Changing a nanobody against ribosomal protein bS6

The target is small ribosomal subunit protein bS6 from Chloroflexota: MRKYELVFIARPDLEENALGEVIQKVSNWITENNGNIEKIDQWGKRKLAYPIRKQTEGHYVLMNLALPPAFVPELERNLRYLEQVMRFLITQQ

The starting nanobody, numbered sequentially along its chain, is: QLQLVESGGGLVQAGGSMRLSCAASRNVADYLMGWHRQAPGKQRELVAKILDDRTDYADSVKGRFTISRDNTKNTVYLQMNSLKVEDTAVYYCAAIDLAIMKAYWGQGTQVTVSS

Computed backbone of the complex, before any changes:
Amino acid sequence: MRKYELVFIARPDLEENALGEVIQKVSNWITENNGNIEKIDQWGKRKLAYPIRKQTEGHYVLMNLALPPAFVPELERNLRYLEQVMRFLITQQ
Amino acid sequence: QLQLVESGGGLVQAGGSMRLSCAASRNVADYLMGWHRQAPGKQRELVAKILDDRTDYADSVKGRFTISRDNTKNTVYLQMNSLKVEDTAVYYCAAIDLAIMKAYWGQGTQVTVSS
């Protein structure tokens, strides 16, 4: 188990319920793969410094995670295929 | 490339105060800035983070530590009050450029809290 921080930026057109479903989906991937979510912090819809997919805003979500390191590549792959997520970064704490 | 240089660490008695500084080599006003620490034999842990005027803290330091920034100096601070021996660690400054999703780390500054 190692500690990670996940930052992801979700599409700005998601309403609160839809954003919640994205957060829950990501959370389920983690808990179903021997991970633990230590904190979820929604920093809200924010302007981007540069457009992503022609969007000038995005929903920022930060998560503090404890994961097996071997799962990180799969989590990255799952995030890359999640249409509602425009960008993400996983950093080891 | 962005460079981060921490300063202000050293030896302090328990109950004391210390202020850490992180000087950035260029403008970081739009970055997610943070302080992390690593005690001997332990994993590195998040201490505090700041984006714009929003801050967040680890439970172990809440109420004792304050993160702040001065964008005119490209500097982020960590004010540490009521220090405990358990706060002994190397403290690292971190920055995330949210536009390109890239992380930068400083080299760290040692904080030692003696009883």

Every structure and outcome here reflects how a computer model sees the interface, and none comes from an experiment.

Problem: The first parent sequence is the starting nanobody, whose Lys102 in CDR3 only grazes target Leu89. What does Lys102Asp do?

Solution: Predicted affinity is much lower, and the change is dropped. The nanobody can no longer be placed reliably, and so faint an original contact does not explain why.

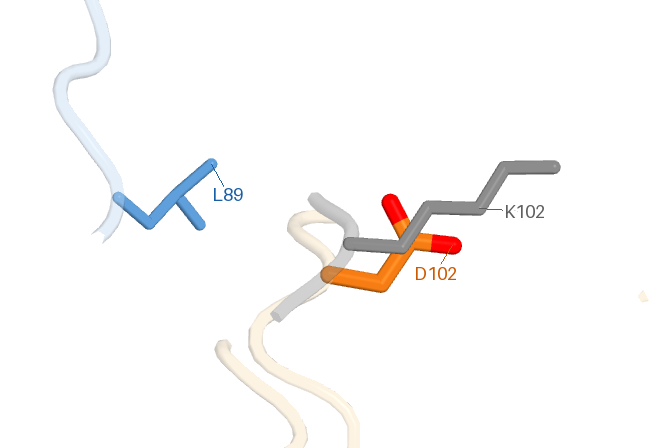
Lys102Asp is shown near target Leu89, with the old side chain gray, the new one orange and the target blue. The close-ups each come from a single predicted structure, whose polar contacts are dashed; the text counts only contacts that most of the models share.

Problem: Binder Asp56 in CDR2 forms a salt bridge with target Lys39 near the like-charged Asp41, while Ala99 in CDR3 rests on target Tyr50. How does Asp56Tyr/Ala99Ser fare?

Solution: The pair is predicted to diminish binding greatly, so the parent sequence stays. No dependable complex emerges. Losing the salt bridge or adding a hydroxyl beside an aromatic ring could each contribute.

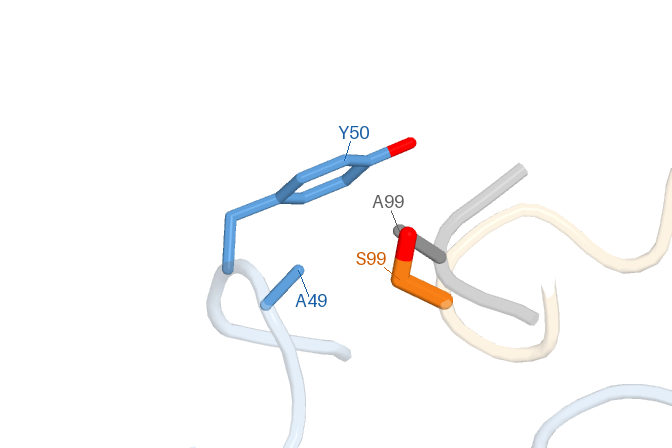
Ala99Ser is shown with target Ala49 and Tyr50.

Problem: Ala103 in CDR3 scarcely reaches target Leu89 and Thr91. What follows from Ala103Lys?

Solution: The design is predicted to bind far better and becomes the parent sequence. Lys103 forms a salt bridge with target Glu5 and lies against Thr91, although binder Met101 leaves target Val7. Lysine's length and charge probably let it use an acidic partner beyond alanine's reach.

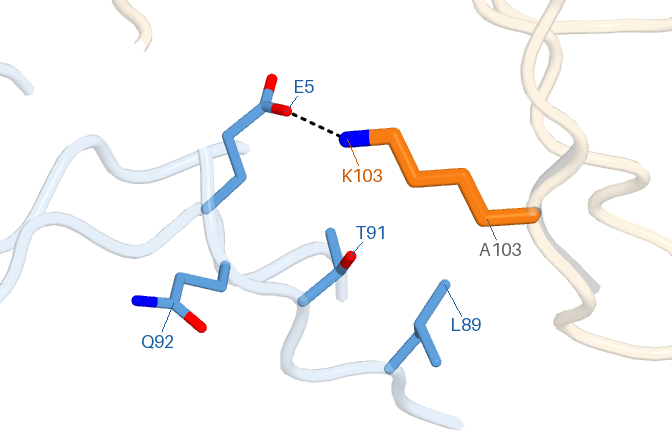
Ala103Lys is shown with target Glu5, Leu89, Thr91 and Gln92.

Problem: Leu98 in CDR3 sits against target Tyr60. What happens with Leu98His?

Solution: Predicted affinity falls sharply, and leucine stays. The modelled placement is too uncertain to show new contacts, but a polar, flat ring may be a poor substitute for a branched hydrocarbon here.

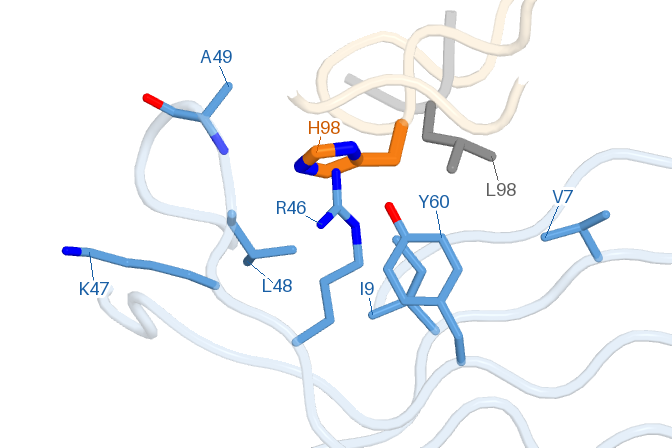
Leu98His is shown among target residues including Val7, Ile9 and Tyr60.

Problem: In CDR2, Leu51 touches target Trp43 and Arg46, and binder Asp52 makes a salt bridge to that arginine. What comes of Leu51Ile/Asp52Thr?

Solution: This design is predicted to bind worse and is set aside. Ile51 retains only Trp43, Thr52 offers Arg46 a hydrogen bond in place of the salt bridge, and framework Arg44 loses its hydrogen bond to the backbone of target Gln93. A looser hold on Arg46, through either change, is a plausible cause.

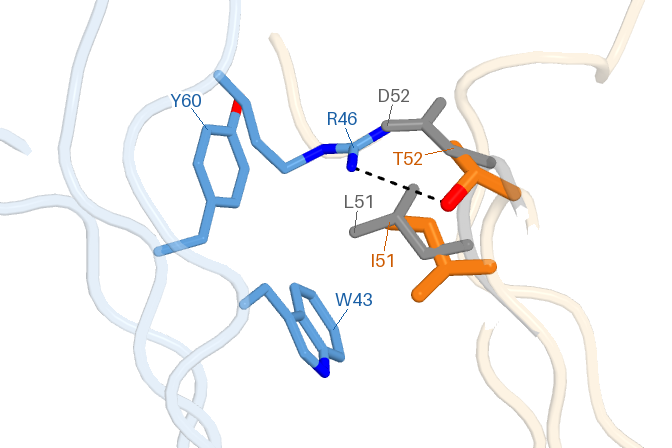
Leu51Ile/Asp52Thr is shown with target Trp43, Arg46 and Tyr60.

Problem: Binder Leu98 still leans on target Tyr60. How does Leu98Arg compare with the parent sequence?

Solution: It is predicted to bind far worse and is discarded. Arg98 keeps Tyr60, but its neighbours shift: binder Leu32 trades target Leu62 for Trp43, and binder Met101 trades target Ile9 for Val7. Together with histidine, this suggests a site that accepts polar or charged groups poorly.

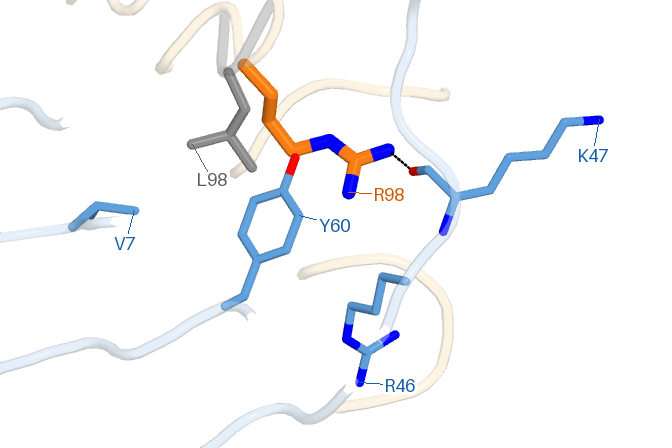
Leu98Arg is shown with target Val7, Arg46, Lys47 and Tyr60.

Problem: Binder Asp56 lies against target Lys39 and pairs with its charge, close to target Asp41. What is the effect of Asp56Phe?

Solution: Predicted affinity is lower, so aspartate remains. Phe56 still touches Lys39 but cannot form a salt bridge. That attraction seems to outweigh any repulsion from Asp41, which also fits the earlier step containing tyrosine.

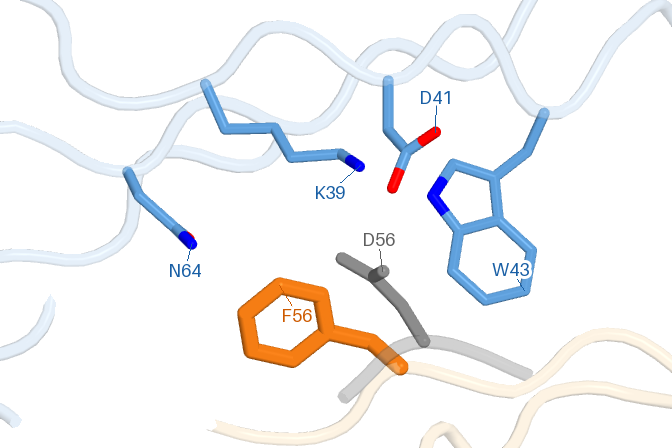
Asp56Phe is shown with target Lys39, Asp41, Trp43 and Asn64.

Problem: In CDR3, Ala99 touches target Tyr50 and hydrogen-bonds to it through the backbone, while binder Ile100 just brushes it. What does Ala99Met/Ile100Glu bring?

Solution: The pair is predicted to boost binding, and both changes join the parent sequence. Met99 nestles against target Leu48, Tyr50 and Ile52, with backbone hydrogen bonds to Tyr50 and Arg87. Binder Glu100 hydrogen-bonds to Tyr50, while binder Met101 gives up target Ile9, Phe88 and Leu89. Fuller coverage of the hydrophobic loop and the added polar contact may both help; this step cannot separate them.

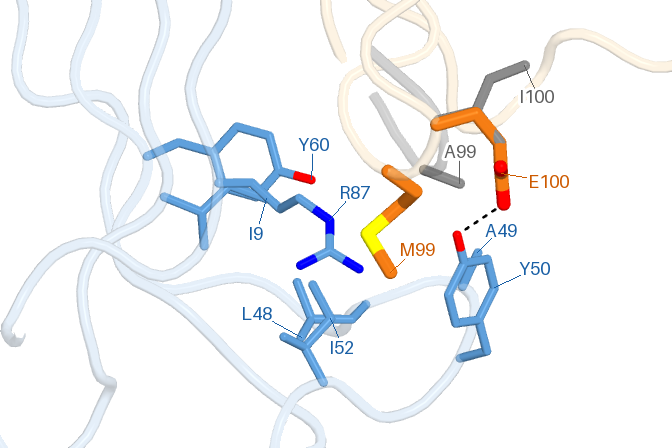
Ala99Met/Ile100Glu is shown among target residues including Leu48, Tyr50, Ile52 and Arg87.

Problem: Met101 in CDR3 now rests on target Arg87. Where does Met101Trp lead?

Solution: It leads to much lower predicted affinity, and methionine is kept. Trp101 spreads over target Val7, Ile9, Arg87, Phe88 and Leu89, but binder Leu98 loses target Val7 and Phe8, and binder Leu51 loses target Tyr60. The bulky ring probably gains its contacts by displacing better-fitting neighbours.

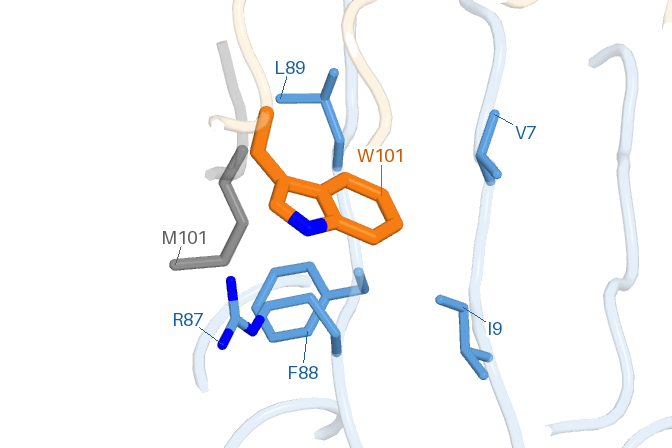
Met101Trp is shown with target Val7, Ile9, Arg87, Phe88 and Leu89.

Problem: Binder Leu51 contacts target Trp43, Arg46 and Tyr60. How does Leu51Phe turn out?

Solution: The change is predicted to diminish binding and is not kept. Phe51 has the same partners, but binder Leu32 loses contact with Trp43, and binder Arg54 loses its hydrogen bond to that residue's backbone. The larger side chain may disturb the surrounding fit, despite a new salt bridge from binder Asp53 to Arg46.

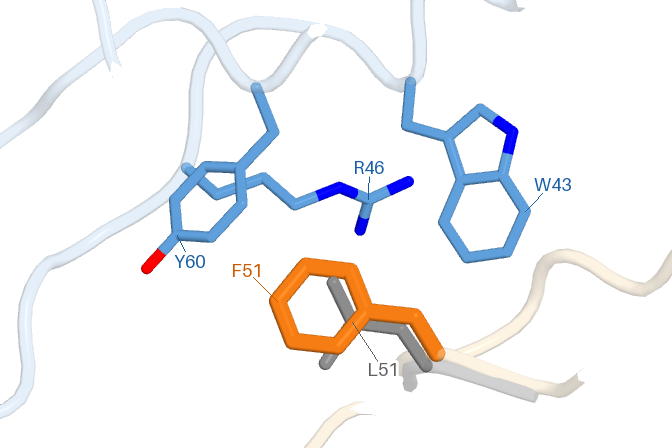
Leu51Phe is shown with target Trp43, Arg46 and Tyr60.

Problem: Leu32 in CDR1 lies against target Trp43 and Leu62. What results from Leu32Pro?

Solution: Predicted binding is far worse, leaving the parent sequence in place. Pro32 hardly reaches Trp43, binder Leu98 loses target Phe8, and binder Met99 loses its backbone hydrogen bond to target Arg87. Proline likely leaves a hydrophobic gap and may also distort the backbone.

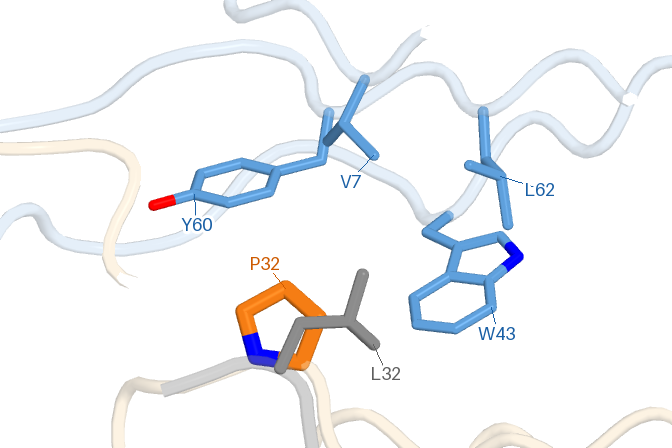
Leu32Pro is shown with target Val7, Trp43, Tyr60 and Leu62.

Problem: Arg54 in CDR2 lies on target Trp43 and hydrogen-bonds to the target backbone at Gln42 and Trp43. What does Arg54Ile do?

Solution: Predicted affinity is lower, and arginine stays. Ile54 preserves the packing against Trp43, but its side chain cannot donate hydrogen bonds, which probably accounts for the loss.

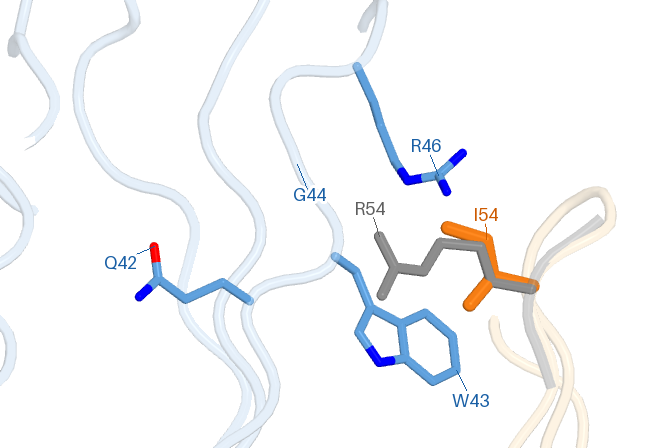
Arg54Ile is shown with target Gln42, Trp43, Gly44 and Arg46.

Problem: Lys49 in CDR2 forms a salt bridge with target Glu5, hydrogen-bonds to Asn64 and touches Trp43 and Leu62. Binder Glu100 hydrogen-bonds to target Tyr50. How does Lys49Val/Glu100Val fare?

Solution: The design is predicted to bind worse, so neither change carries forward. Val49 keeps only Trp43, and Val100 merely skims Tyr50. The missing polar interactions are the likely cost, though each position's share is unknown.

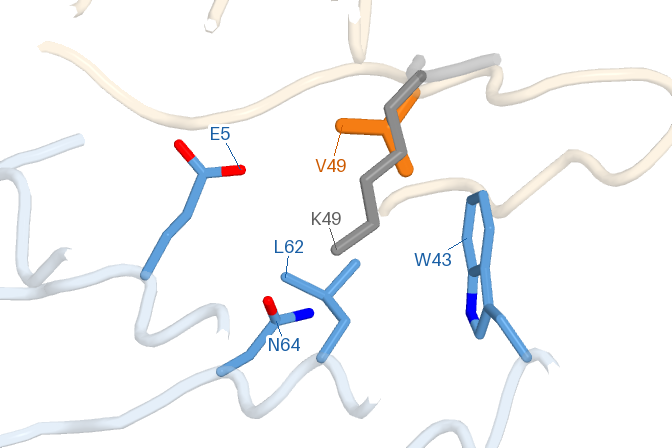
Lys49Val is shown with target Glu5, Trp43, Leu62 and Asn64.

Problem: Binder Leu51 meets target Trp43, Arg46 and Tyr60, while binder Arg54 touches Trp43 and bonds to the target backbone there and at Gln42. What happens with Leu51Tyr/Arg54Thr?

Solution: A large drop in predicted affinity rules the pair out. Tyr51 keeps its partners and adds a hydrogen bond to Tyr60. Thr54 stays on Trp43 and bonds to Arg46, but the backbone bonds vanish. Extra bulk at 51 and the loss of arginine may both hurt, as the single changes suggest.

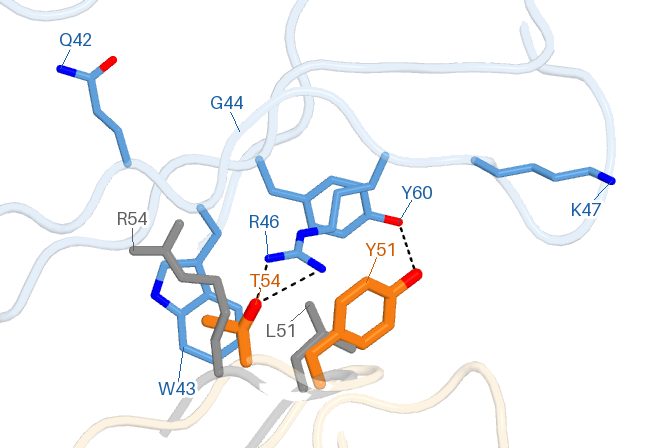
Leu51Tyr/Arg54Thr is shown among target residues including Gln42, Trp43, Arg46 and Tyr60.

Problem: Binder Leu32 still contacts target Trp43 and Leu62. What comes of Leu32Ile?

Solution: Predicted affinity is much higher, and the change enters the parent sequence. Ile32 sits against target Val7 instead. Framework Leu46 gains a backbone hydrogen bond to target Gln93, and binder Asp52 settles against target Arg46. Since the two side chains are equal in size, shape is the likely reason: branching nearer the backbone may seat the nanobody better.

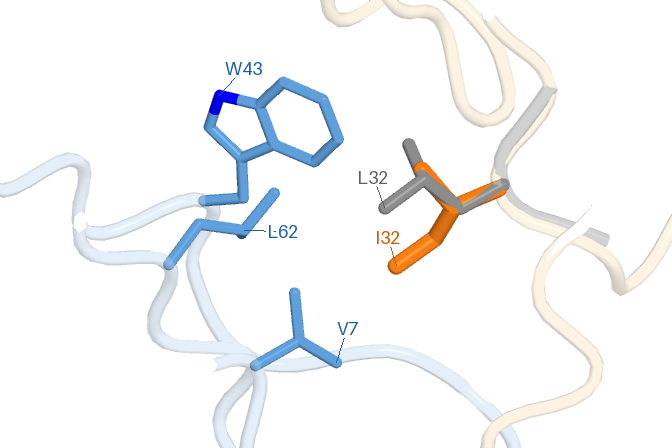
Leu32Ile is shown with target Val7, Trp43 and Leu62.

Problem: Binder Ile32 touches target Val7, and binder Met99 covers target Leu48, Tyr50 and Ile52, with backbone bonds to Tyr50 and Arg87. What follows from Ile32Leu/Met99Asn?

Solution: The pair is predicted to diminish binding greatly and is dropped. Leu32 returns to target Leu62. Asn99 keeps Tyr50 and the backbone bonds, and bonds to the backbone of target Ala49, but leaves Leu48 and Ile52. Binder Lys49 also loses its salt bridge to target Glu5. Undoing Leu32Ile could explain much of this, so asparagine's own cost is uncertain.

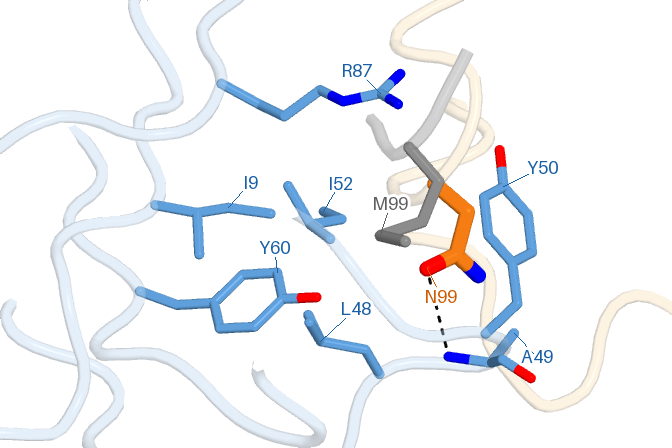
Met99Asn is shown among target residues including Leu48, Ala49, Tyr50 and Ile52.

The best design carries Leu32Ile/Ala99Met/Ile100Glu/Ala103Lys and is predicted to bind far better than the start: QLQLVESGGGLVQAGGSMRLSCAASRNVADYIMGWHRQAPGKQRELVAKILDDRTDYADSVKGRFTISRDNTKNTVYLQMNSLKVEDTAVYYCAAIDLMEMKKYWGQGTQVTVSS

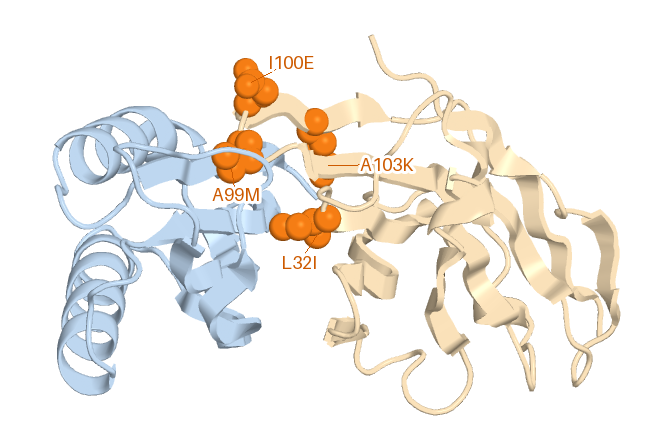
The whole final complex is shown with the target pale blue, the binder pale orange and the changed side chains as orange spheres.

The predictions favor a closely fitted hydrophobic centre. On the binder, that means isoleucine at 32 against target Val7, leucine at 51 against target Trp43 and Tyr60, leucine at 98 on the nonpolar strand surface, and flexible methionine at 101 beside target Arg87 and Phe88. Binder Met99 and Glu100 are favored as a pair at the loop around target Tyr50.

Around that centre, they favor complementary charges and hydrogen bonds: binder Lys103 with target Glu5, binder Asp56 with target Lys39, and binder Arg54 with the target backbone at Trp43. Binder Lys49 and Asp52, facing target Glu5 and Arg46 respectively, also look worth keeping, though that evidence comes from paired changes.

They disfavor histidine or arginine at binder position 98, aromatic bulk at 51, 56 or 101, proline at 32 and aspartate at 102. Extra contacts at one position tend not to raise predicted affinity when they come from a large ring that unsettles its neighbours.